Fitting a minibinder to a Sel1 repeat family protein

The surface covered by the binder is a stretch of helices and loops on a Sel1 repeat family protein from Pseudomonadota. It is rich in tyrosine and leucine, with polar and charged side chains scattered among them. The binder has 80 residues and touches this surface with two helices.

Target sequence: MTTEENADMTSRLLTAAVAALLSGMACAAPDAAQDADKAAYDKALSAYSCVDYDRAFRLFSEAAKTGYSQSEYMLGVMLSAGQGHEEDDKAAFDWFMRSARQGLADAQYALGDMYQKGEGVAKDDSQALFWFELAFRGGYKLAKDNVEAIMPHLNADQLEQVQKRLADWLAQPGR

Starting binder: MEEIREELKELKDILARLLFLYFILREMRDELDRAEEEDGNPEEKEAIEEIKEAIEEALEAIDDAISRLQKIEEILEEAQ

Here is the predicted structure of the unmutated complex.
Amino acid sequence: MTTEENADMTSRLLTAAVAALLSGMACAAPDAAQDADKAAYDKALSAYSCVDYDRAFRLFSEAAKTGYSQSEYMLGVMLSAGQGHEEDDKAAFDWFMRSARQGLADAQYALGDMYQKGEGVAKDDSQALFWFELAFRGGYKLAKDNVEAIMPHLNADQLEQVQKRLADWLAQPGR
Amino acid sequence: MEEIREELKELKDILARLLFLYFILREMRDELDRAEEEDGNPEEKEAIEEIKEAIEEALEAIDDAISRLQKIEEILEEAQ
């Protein structure tokens, strides 16, 4: 197989992947959706991609009612940024918490950030470290810098308590 | 001032859209990981690996942009 043939195949596959991403960002309905939660989420994503924030907010609100963690996360993002609804950090915190308890690393990162800044919840660096650590373990690499920035603000007892909470959390079934 | 508040609002919107893109690319990578594990086609696996590598590079770039913009956000919030 020649280098030119590999480059051509790679270009076609990258184009298809970008097209698929853009299709999810365009106002096109998914045809192959097999899960009602996923279908509702994809519909809301399409509205968000079109910058139709009013419609996206309504659709994510409906999709989040079933407990679909990706919809809960996106609703939290929209509330925190004031997209399609007035900025509401308390509501964003609640939706992020629901999503984070289901193990979504992106929501766990968002909780860490909110606890670190005291947005929607009282500032608490121990809680921030806990959620940033979970997010990092779940593949959210951005959280590494946040973990390193917070650790110097905590004493040895606080760090030990956070590590104990992490161990307990990770020992639970389904986590 | 009002000008700083408007700049902060715009920055929050940009950050939300970058987080959205970051989130979507991570989902795409996870889907490709599942496809690679289930399929035995060597040519398809090679193509999937190349796409995954490009996604990882994009994630790293977006991650850097988010981190830098979050530092700007902190500065603007303190200036308020």
């Amino acid at each position: 197989m020649t280098t030119e043939e590999n480059a051509d195949m790679t270009s076609r596959l990258l184009t298809a992947a970008v097209a698929a991403l853009l299709s999810g960002m365009a106002c096109a309905a998914p045809d192959a959706a097999q899960d009602a939660d996923k279908a509702a989420y994809d519909k809301a994503l399409s509205a968000y991609s079109c910058v139709d924030y009013d419609r996206a907010f309504r659709l994510f609100s409906e999709a989040a009612k079933t407990g679909y963690s990706q919809s809960e996360y996106m609703l939290g993002v929209m509330l925190s940024a004031g997209q399609g609804h007035e900025e509401d950090d308390k509501a964003a915190f609640d939706w992020f918490m629901r999503s984070a308890r289901q193990g979504l690393a992106d929501a766990q990162y968002a909780l860490g950030d909110m606890y670190q800044k005291g947005e929607g919840v009282a500032k608490d660096d121990s809680q921030a470290l806990f959620w940033f650590e979970l997010a990092f373990r779940g593949g959210y690499k951005l959280a590494k810098d946040n973990v390193e920035a917070i650790m110097p603000h905590l004493n040895a007892d606080q760090l030990e308590q956070v590590q104990k909470r992490l161990a307990d959390w990770l020992a639970q079934p389904g986590r | 001032m009002e000008e700083i508040r408007e700049e902060l609002k715009e920055l929050k919107d940009i950050l939300a859209r970058l987080l959205f893109l970051y989130f979507i690319l991570r989902e795409m990578r996870d889907e490709l990981d599942r496809a690679e594990e289930e399929d035995g086609n060597p040519e398809e696996k090679e193509a999937i690996e190349e796409i995954k590598e490009a996604i990882e590079e994009a994630l790293e770039a977006i991650d850097d942009a988010i981190s830098r913009l979050q530092k700007i956000e902190e500065i603007l919030e303190e200036a308020q």

All structures and binding changes here come from a computational model's assessment of each variant, and none is measured. Each step makes two substitutions in the current lead, the best design so far, so neither can take sole credit or blame. Substituted residues always belong to the binder.

Q: Before we order a binder with Glu27 to Tyr and Glu73 to Leu, do these substitutions hurt binding?

A: Yes, predicted binding suffers, and the starting design remains the current lead. Glu27 lies against target Tyr41 and hydrogen bonds to it, whereas Tyr27 only grazes target Leu21 and Lys38. Uncharged Leu73 cannot keep the salt bridge from Glu73 to target Lys117. Giving up polar contacts with little in return may be the cost.

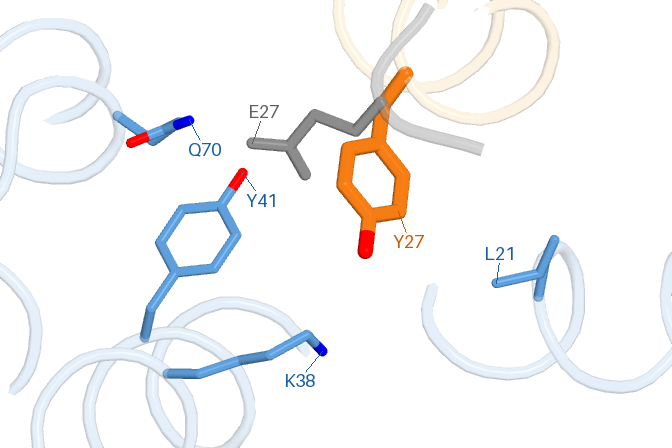
Glu27 to Tyr, with the old side chain gray, the new one orange, and target Leu21, Lys38, Tyr41 and Gln70 blue. Only one of the repeated predictions is pictured each time, with dashes for its possible hydrogen bonds; the text follows the consensus of the predictions, so the two can differ.

Q: Do Asp13 to Asn and Arg17 to Lys strengthen the binder's hold?

A: No, the modelled hold gets much weaker, and neither is kept. Asn13 preserves the hydrogen bonds of Asp13 to target Tyr53 and Gln83. Arg17 bonds to target Tyr53 and the backbone of target Tyr48, but Lys17 hardly reaches either. Lysine retains the charge, so the reach and hydrogen bonding of arginine probably matter here.

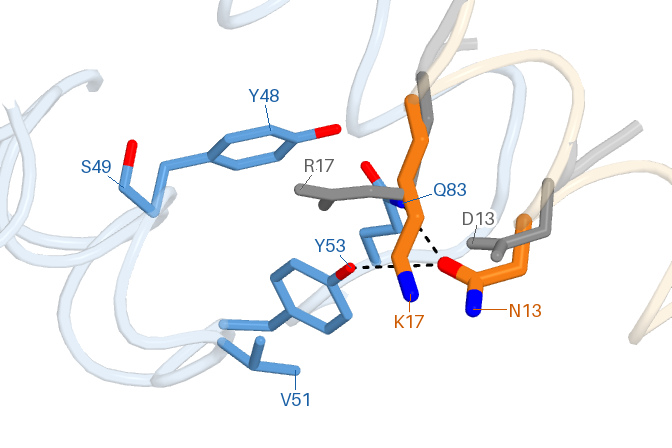
Arg17 to Lys and Asp13 to Asn, beside target Tyr48, Tyr53 and Gln83.

Q: Do Lys12 to Leu and Met28 to Val disrupt association with the target?

A: Yes, association is predicted to be badly disrupted, so the lead stands. Lys12 forms a salt bridge with target Glu87, while Leu12 merely brushes that residue and target Ala81. Position 28 trades packing against target Ala17 for target Leu21. The missing charge pair seems the likelier cause.

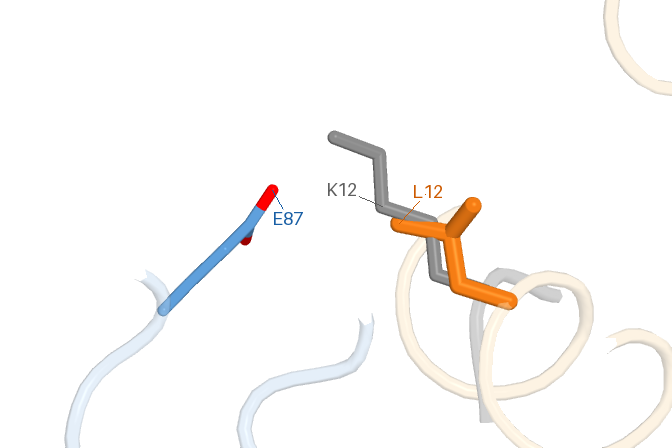
Lys12 to Leu, beside target Glu87.

Q: Do Ala47 to Leu and Asp63 to Tyr help or hurt?

A: Neither, as computed binding is about the same, and the lead is unchanged. Leu47 reaches target Leu13, where alanine has no lasting contact. Tyr63 keeps the contact of Asp63 with target Leu142, rests against target Tyr109, and hydrogen bonds to target Tyr109 and Asn146. Binder Glu73, meanwhile, loses its salt bridge. Added contacts do not necessarily improve a design.

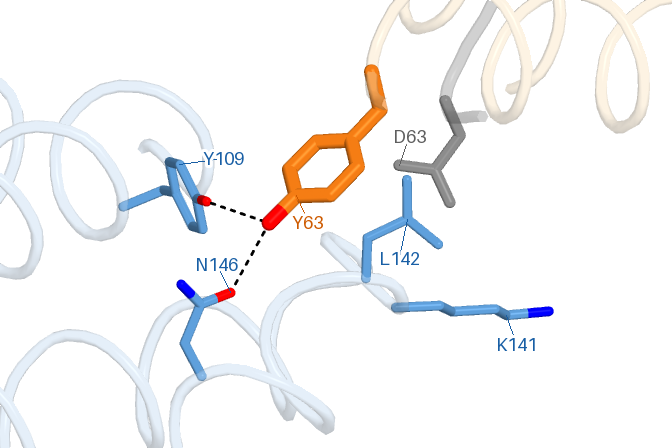
Asp63 to Tyr, among target Tyr109, Lys141, Leu142 and Asn146.

Q: Say we build in Ala16 to Val and Ile24 to Tyr. Gain, loss, or no real change?

A: A large predicted loss, and the pair is dropped. In the lead, Ala16 lightly touches target Tyr48, Val77, Ala81 and Gln83, and Ile24 rests on target Leu45. The variant cannot be placed reliably, so its contacts are unknown. Both substitutions add bulk, which may crowd the first helix off the surface.

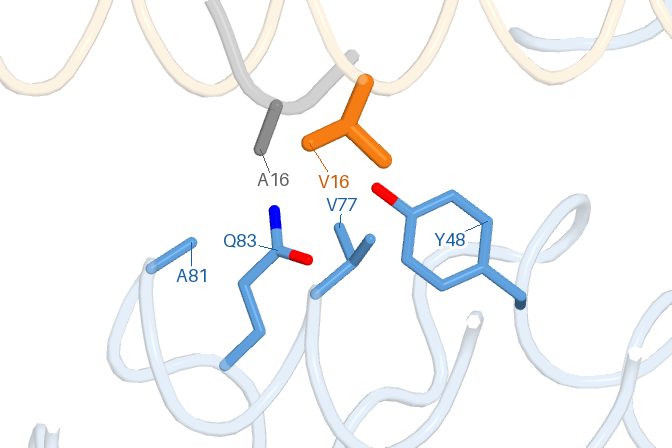
Ala16 to Val, with target Tyr48, Val77, Ala81 and Gln83.

Q: Before Asp63 to Leu and Glu74 to Lys go on the order sheet, do they hurt binding?

A: Yes, binding is expected to suffer, and the lead stays. Leu63 makes only glancing contact with target Leu142, against which Asp63 packs. Glu74 just reaches target Lys117, and Lys74 loses that touch, perhaps through charge repulsion. Binder Phe20 also exchanges target Met74 for Ser49.

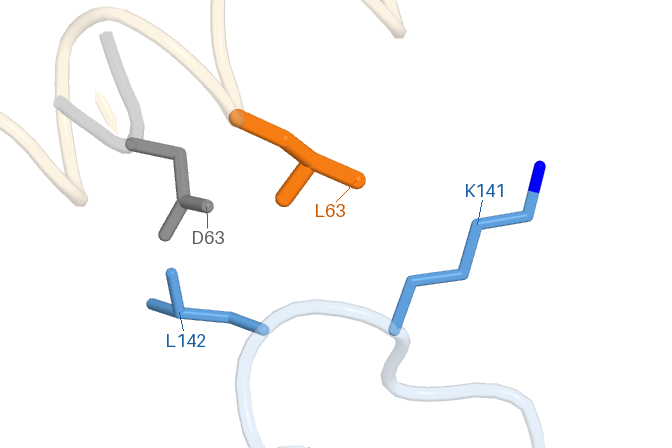
Asp63 to Leu, next to target Lys141 and Leu142.

Q: Do Ala16 to Pro and Glu77 to Asp tighten the binder's grip?

A: No, the predicted grip is far weaker, and both are discarded. Ala16 faces the target near Tyr48, and Glu77 sits near the like charge of target Glu119. No dependable structure of the new complex emerges. Proline lacks the backbone hydrogen that a helix uses, so distortion of the first helix is a plausible cause.

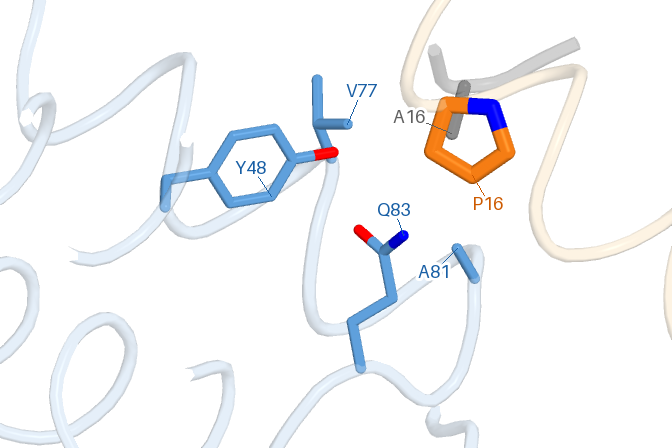
Ala16 to Pro, with target Tyr48, Val77, Ala81 and Gln83.

Q: Do Ala16 to Gly and Ile24 to Met disrupt association?

A: No, modelled association is promoted, and this variant becomes the current lead. Where alanine makes only light contact, Gly16 forms a backbone hydrogen bond to target Tyr48. Met24 lies against target Leu45, as isoleucine does. The binder shifts, settling Lys12 against target Ala81 and Glu87 and giving Asp13 a backbone hydrogen bond to target Gln83.

Glycine usually costs a helix some stability, but here it may allow a closer approach. The improvement comes although binder Phe23 loses its packing with target Tyr41, binder Glu27 its hydrogen bond to that residue, and binder Glu73 its salt bridge, so those contacts appear dispensable.

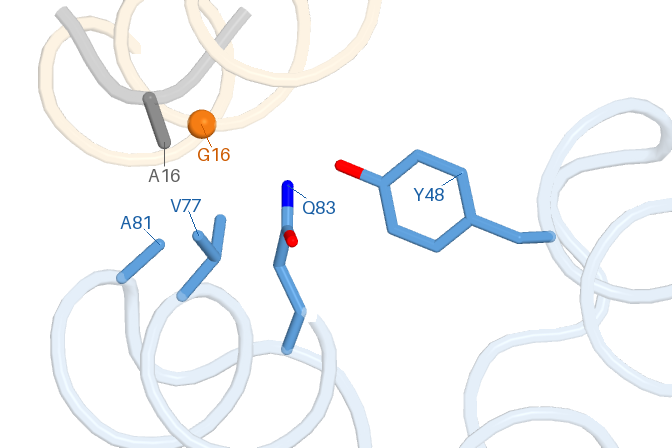
Ala16 to Gly, with target Tyr48, Val77, Ala81 and Gln83.

Q: Do Arg17 to Gln and Glu31 to Lys help or hurt?

A: They hurt predicted binding and are not carried forward. Gln17 keeps the hydrogen bond to target Tyr53 but lacks arginine's bond to the backbone of target Tyr48. Position 31 has no stable contact either way. Elsewhere, binder Arg29 and Gln70 lose hydrogen bonds while Glu27 regains its own. As with lysine, the shorter side chain at 17 seems unable to do arginine's whole job.

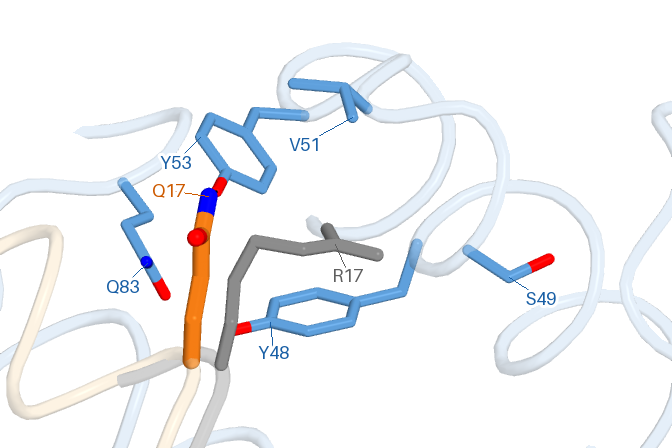
Arg17 to Gln, near target Tyr48, Ser49, Val51 and Tyr53.

Q: Suppose we introduce Glu38 to Tyr and Asp63 to Leu. Gain, loss, or no real change?

A: A large loss in computed binding, so the lead holds. Position 38 stays clear of the target, and Leu63 adds target Tyr140 to the existing contact with Leu142. These local contacts do not explain the result. The binder does shift, however, and its Lys12, Tyr22 and Arg26 lose packing against target Ala81, Leu142 and Asp106 respectively, which may matter more.

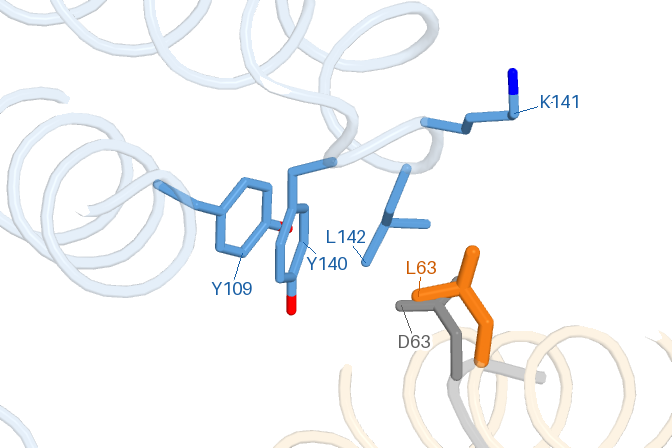
Asp63 to Leu, among target Tyr109, Tyr140, Lys141 and Leu142.

Q: Before we order Glu27 to Asp and Met28 to His, do they harm binding?

A: Yes, predicted binding suffers greatly, and neither is adopted. Glu27 skims target Tyr41 and Gln70, which the shorter Asp27 does not. Neither Met28 in this lead nor His28 has a consistent partner. The binder moves, gaining some packing but losing that of Lys12, Asp13 and Leu19 with target Ala81, Tyr53 and Val77 respectively. That rearrangement may explain more than the substituted sites do.

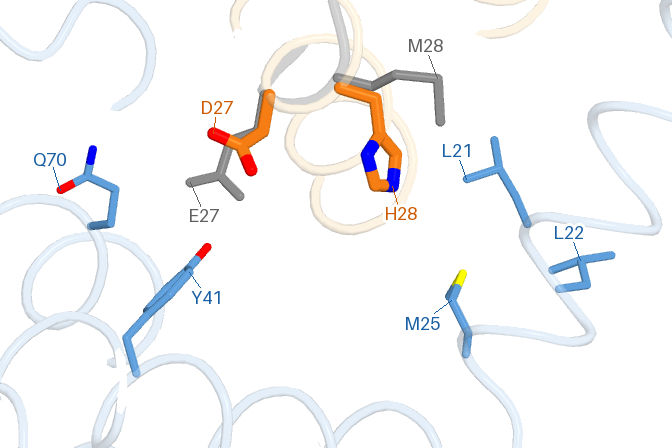
Met28 to His and Glu27 to Asp, near target Leu21, Met25, Tyr41 and Gln70.

Q: Do Leu21 to Arg and Glu44 to Arg strengthen the binder's hold?

A: Yes, they strengthen modelled binding, and both join the current lead. Neither original residue has a lasting contact, while Arg21 brushes target Ser49 and Arg44 brushes target Leu13. Such faint contacts leave the gain unexplained. The pair does make an acidic binder less negative, but whether that contributes is unknown.

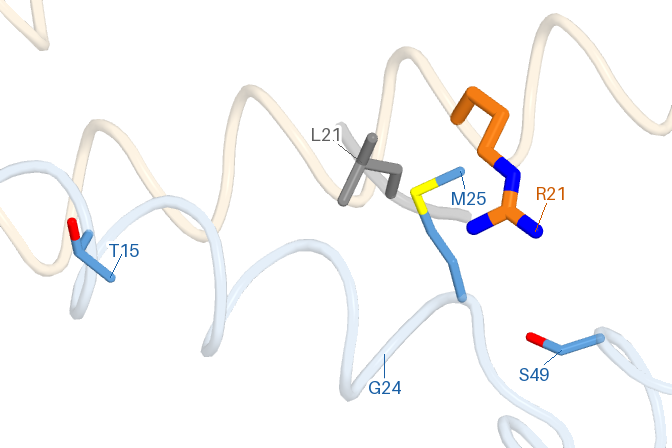
Binder Leu21 to Arg, with target Thr15, Gly24, Met25 and Ser49.

Q: Do Phe20 to Trp and Arg26 to Phe disrupt association?

A: Yes, severe disruption is predicted, and the lead is retained. Phe20 nestles among target Leu45, Tyr48 and Met74. Arg26 forms a salt bridge with target Asp106, lies against target Tyr140 and hydrogen bonds to the backbone of target Gly139. The variant has no trustworthy placement. Tryptophan may be too large for its site, and phenylalanine cannot supply arginine's polar bonds.

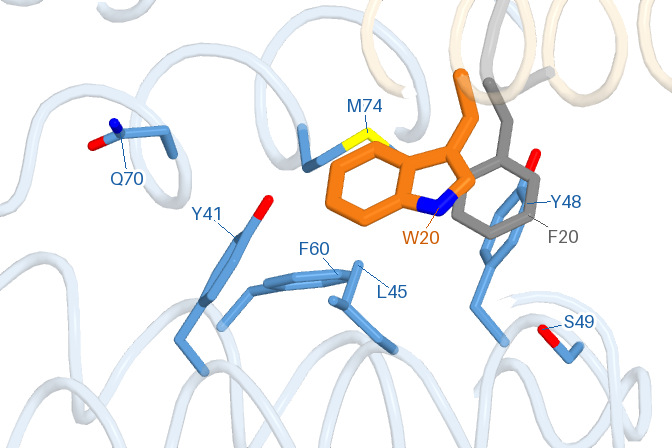
Phe20 to Trp, laid onto the earlier design's pose, with target Leu45, Tyr48, Phe60 and Met74.

Q: Do Asp13 to Gln and Glu73 to Lys help or hurt?

A: They hurt computed binding and are set aside. The longer Gln13 keeps the backbone bond to target Gln83, but swaps aspartate's side-chain bonds to target Tyr53 and Gln83 for the backbone of target Ala81 and Gly82. Binder Arg17 also loses its bonds to target Tyr48 and Tyr53. Lys73 pairs with target Glu119, where Glu73 has no partner, but this apparently cannot offset the disturbed network.

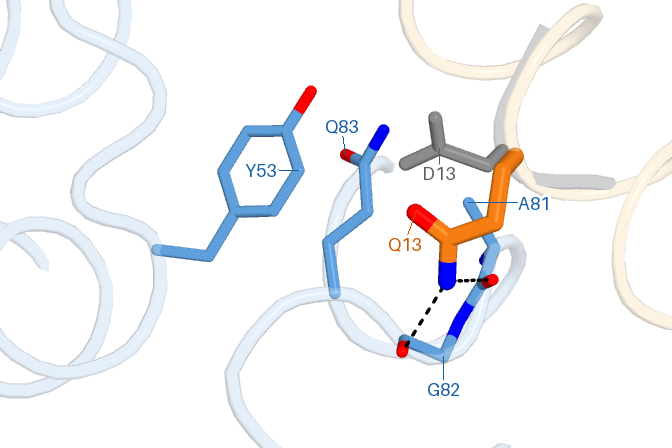
Asp13 to Gln, beside target Tyr53, Ala81, Gly82 and Gln83.

Q: Say we engineer in Gly16 to Leu and Leu19 to Trp. Gain, loss, or no real change?

A: A heavy predicted loss, leaving the lead as it is. The backbone of Gly16 bonds to target Tyr48, and Leu19 sits against target Val77. The model finds no convincing arrangement for the variant. Crowding is a reasonable inference, since every pair that enlarges position 16 beyond alanine fares badly, though Trp19 could also be responsible.

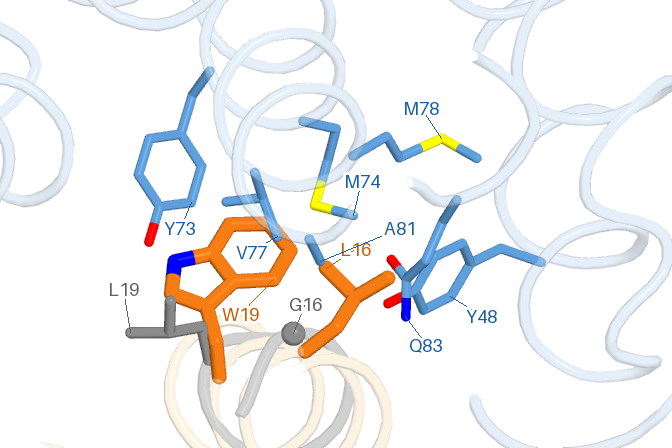
Gly16 to Leu and Leu19 to Trp, laid onto the earlier design's pose, with target Tyr48, Tyr73, Val77 and Ala81.

Q: Before Lys12 to Ser and Phe20 to Tyr are ordered, do they hurt binding?

A: Yes, binding is expected to fall sharply, and neither is kept. Serine cannot reproduce the salt bridge from Lys12 to target Glu87. Tyrosine adds a hydroxyl to a ring that sits among target Leu45, Tyr48 and Met74, where burying a polar group could be costly. Both explanations are tentative, because the variant's position on the target is uncertain.

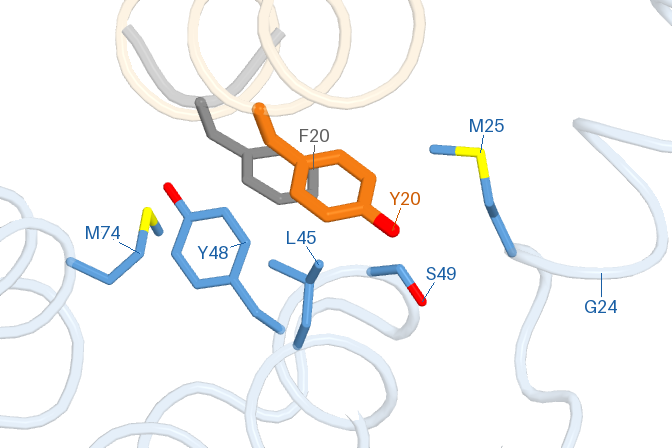
Phe20 to Tyr, near target Leu45, Tyr48, Ser49 and Met74.

Q: Do Phe23 to Tyr and Arg26 to Gln make the binder hold on more firmly?

A: No, modelled binding gets much weaker, and the lead stands. Phe23 is surrounded by target Gln70, Tyr73, Met74, Leu104 and Asp106, which may leave no room for a hydroxyl. Neutral Gln26 cannot replace the salt bridge from Arg26 to target Asp106. Without a reliable complex, the new contacts cannot be read.

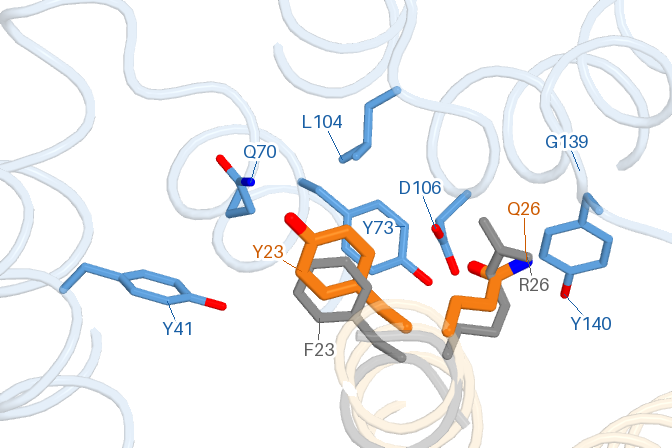
Phe23 to Tyr and Arg26 to Gln, laid onto the earlier design's pose, with target Tyr73, Leu104, Asp106 and Tyr140.

The best design overall carries Ala16 to Gly, Leu21 to Arg, Ile24 to Met and Glu44 to Arg. It is predicted to bind better than the starting design, and its interface is modelled with confidence.

Final binder: MEEIREELKELKDILGRLLFRYFMLREMRDELDRAEEEDGNPERKEAIEEIKEAIEEALEAIDDAISRLQKIEEILEEAQ

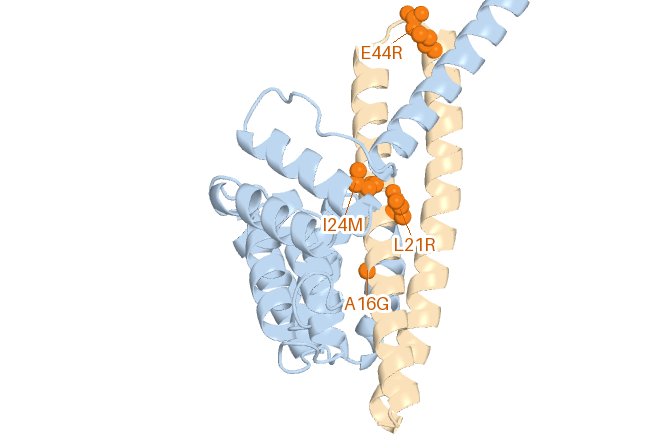
The whole final complex, with the target pale blue, the binder pale orange and the side chains that differ from the start as orange spheres.

The predictions favor a binder whose first helix carries most of the interface. At one end, they favor a positive Lys12 opposite target Glu87, with short, acidic Asp13 and long Arg17 hydrogen bonding around target Tyr48, Tyr53 and Gln83. In the middle, they favor a minimal residue at 16, with glycine in the best design, and hydrophobic Leu19, Phe20, Phe23 and Met24 over target Leu45, Met74, Val77 and their neighbors. Further along, they favor Arg26 paired with target Asp106.

The second helix adds support, including Ile51 against target Leu14 and Ala17 and Asp63 against target Leu142, though extra packing from this helix brings no clear predicted benefit. Binder Arg21 and Arg44 are favored as a pair, for unclear reasons. With the caution that every substitution has a companion, the predictions argue against bulk or proline at 16, larger or hydroxyl-bearing rings at 20 and 23, leucine at 63, loss of the positive charge at 12 or 26, and even similar-looking replacements for Asp13 and Arg17.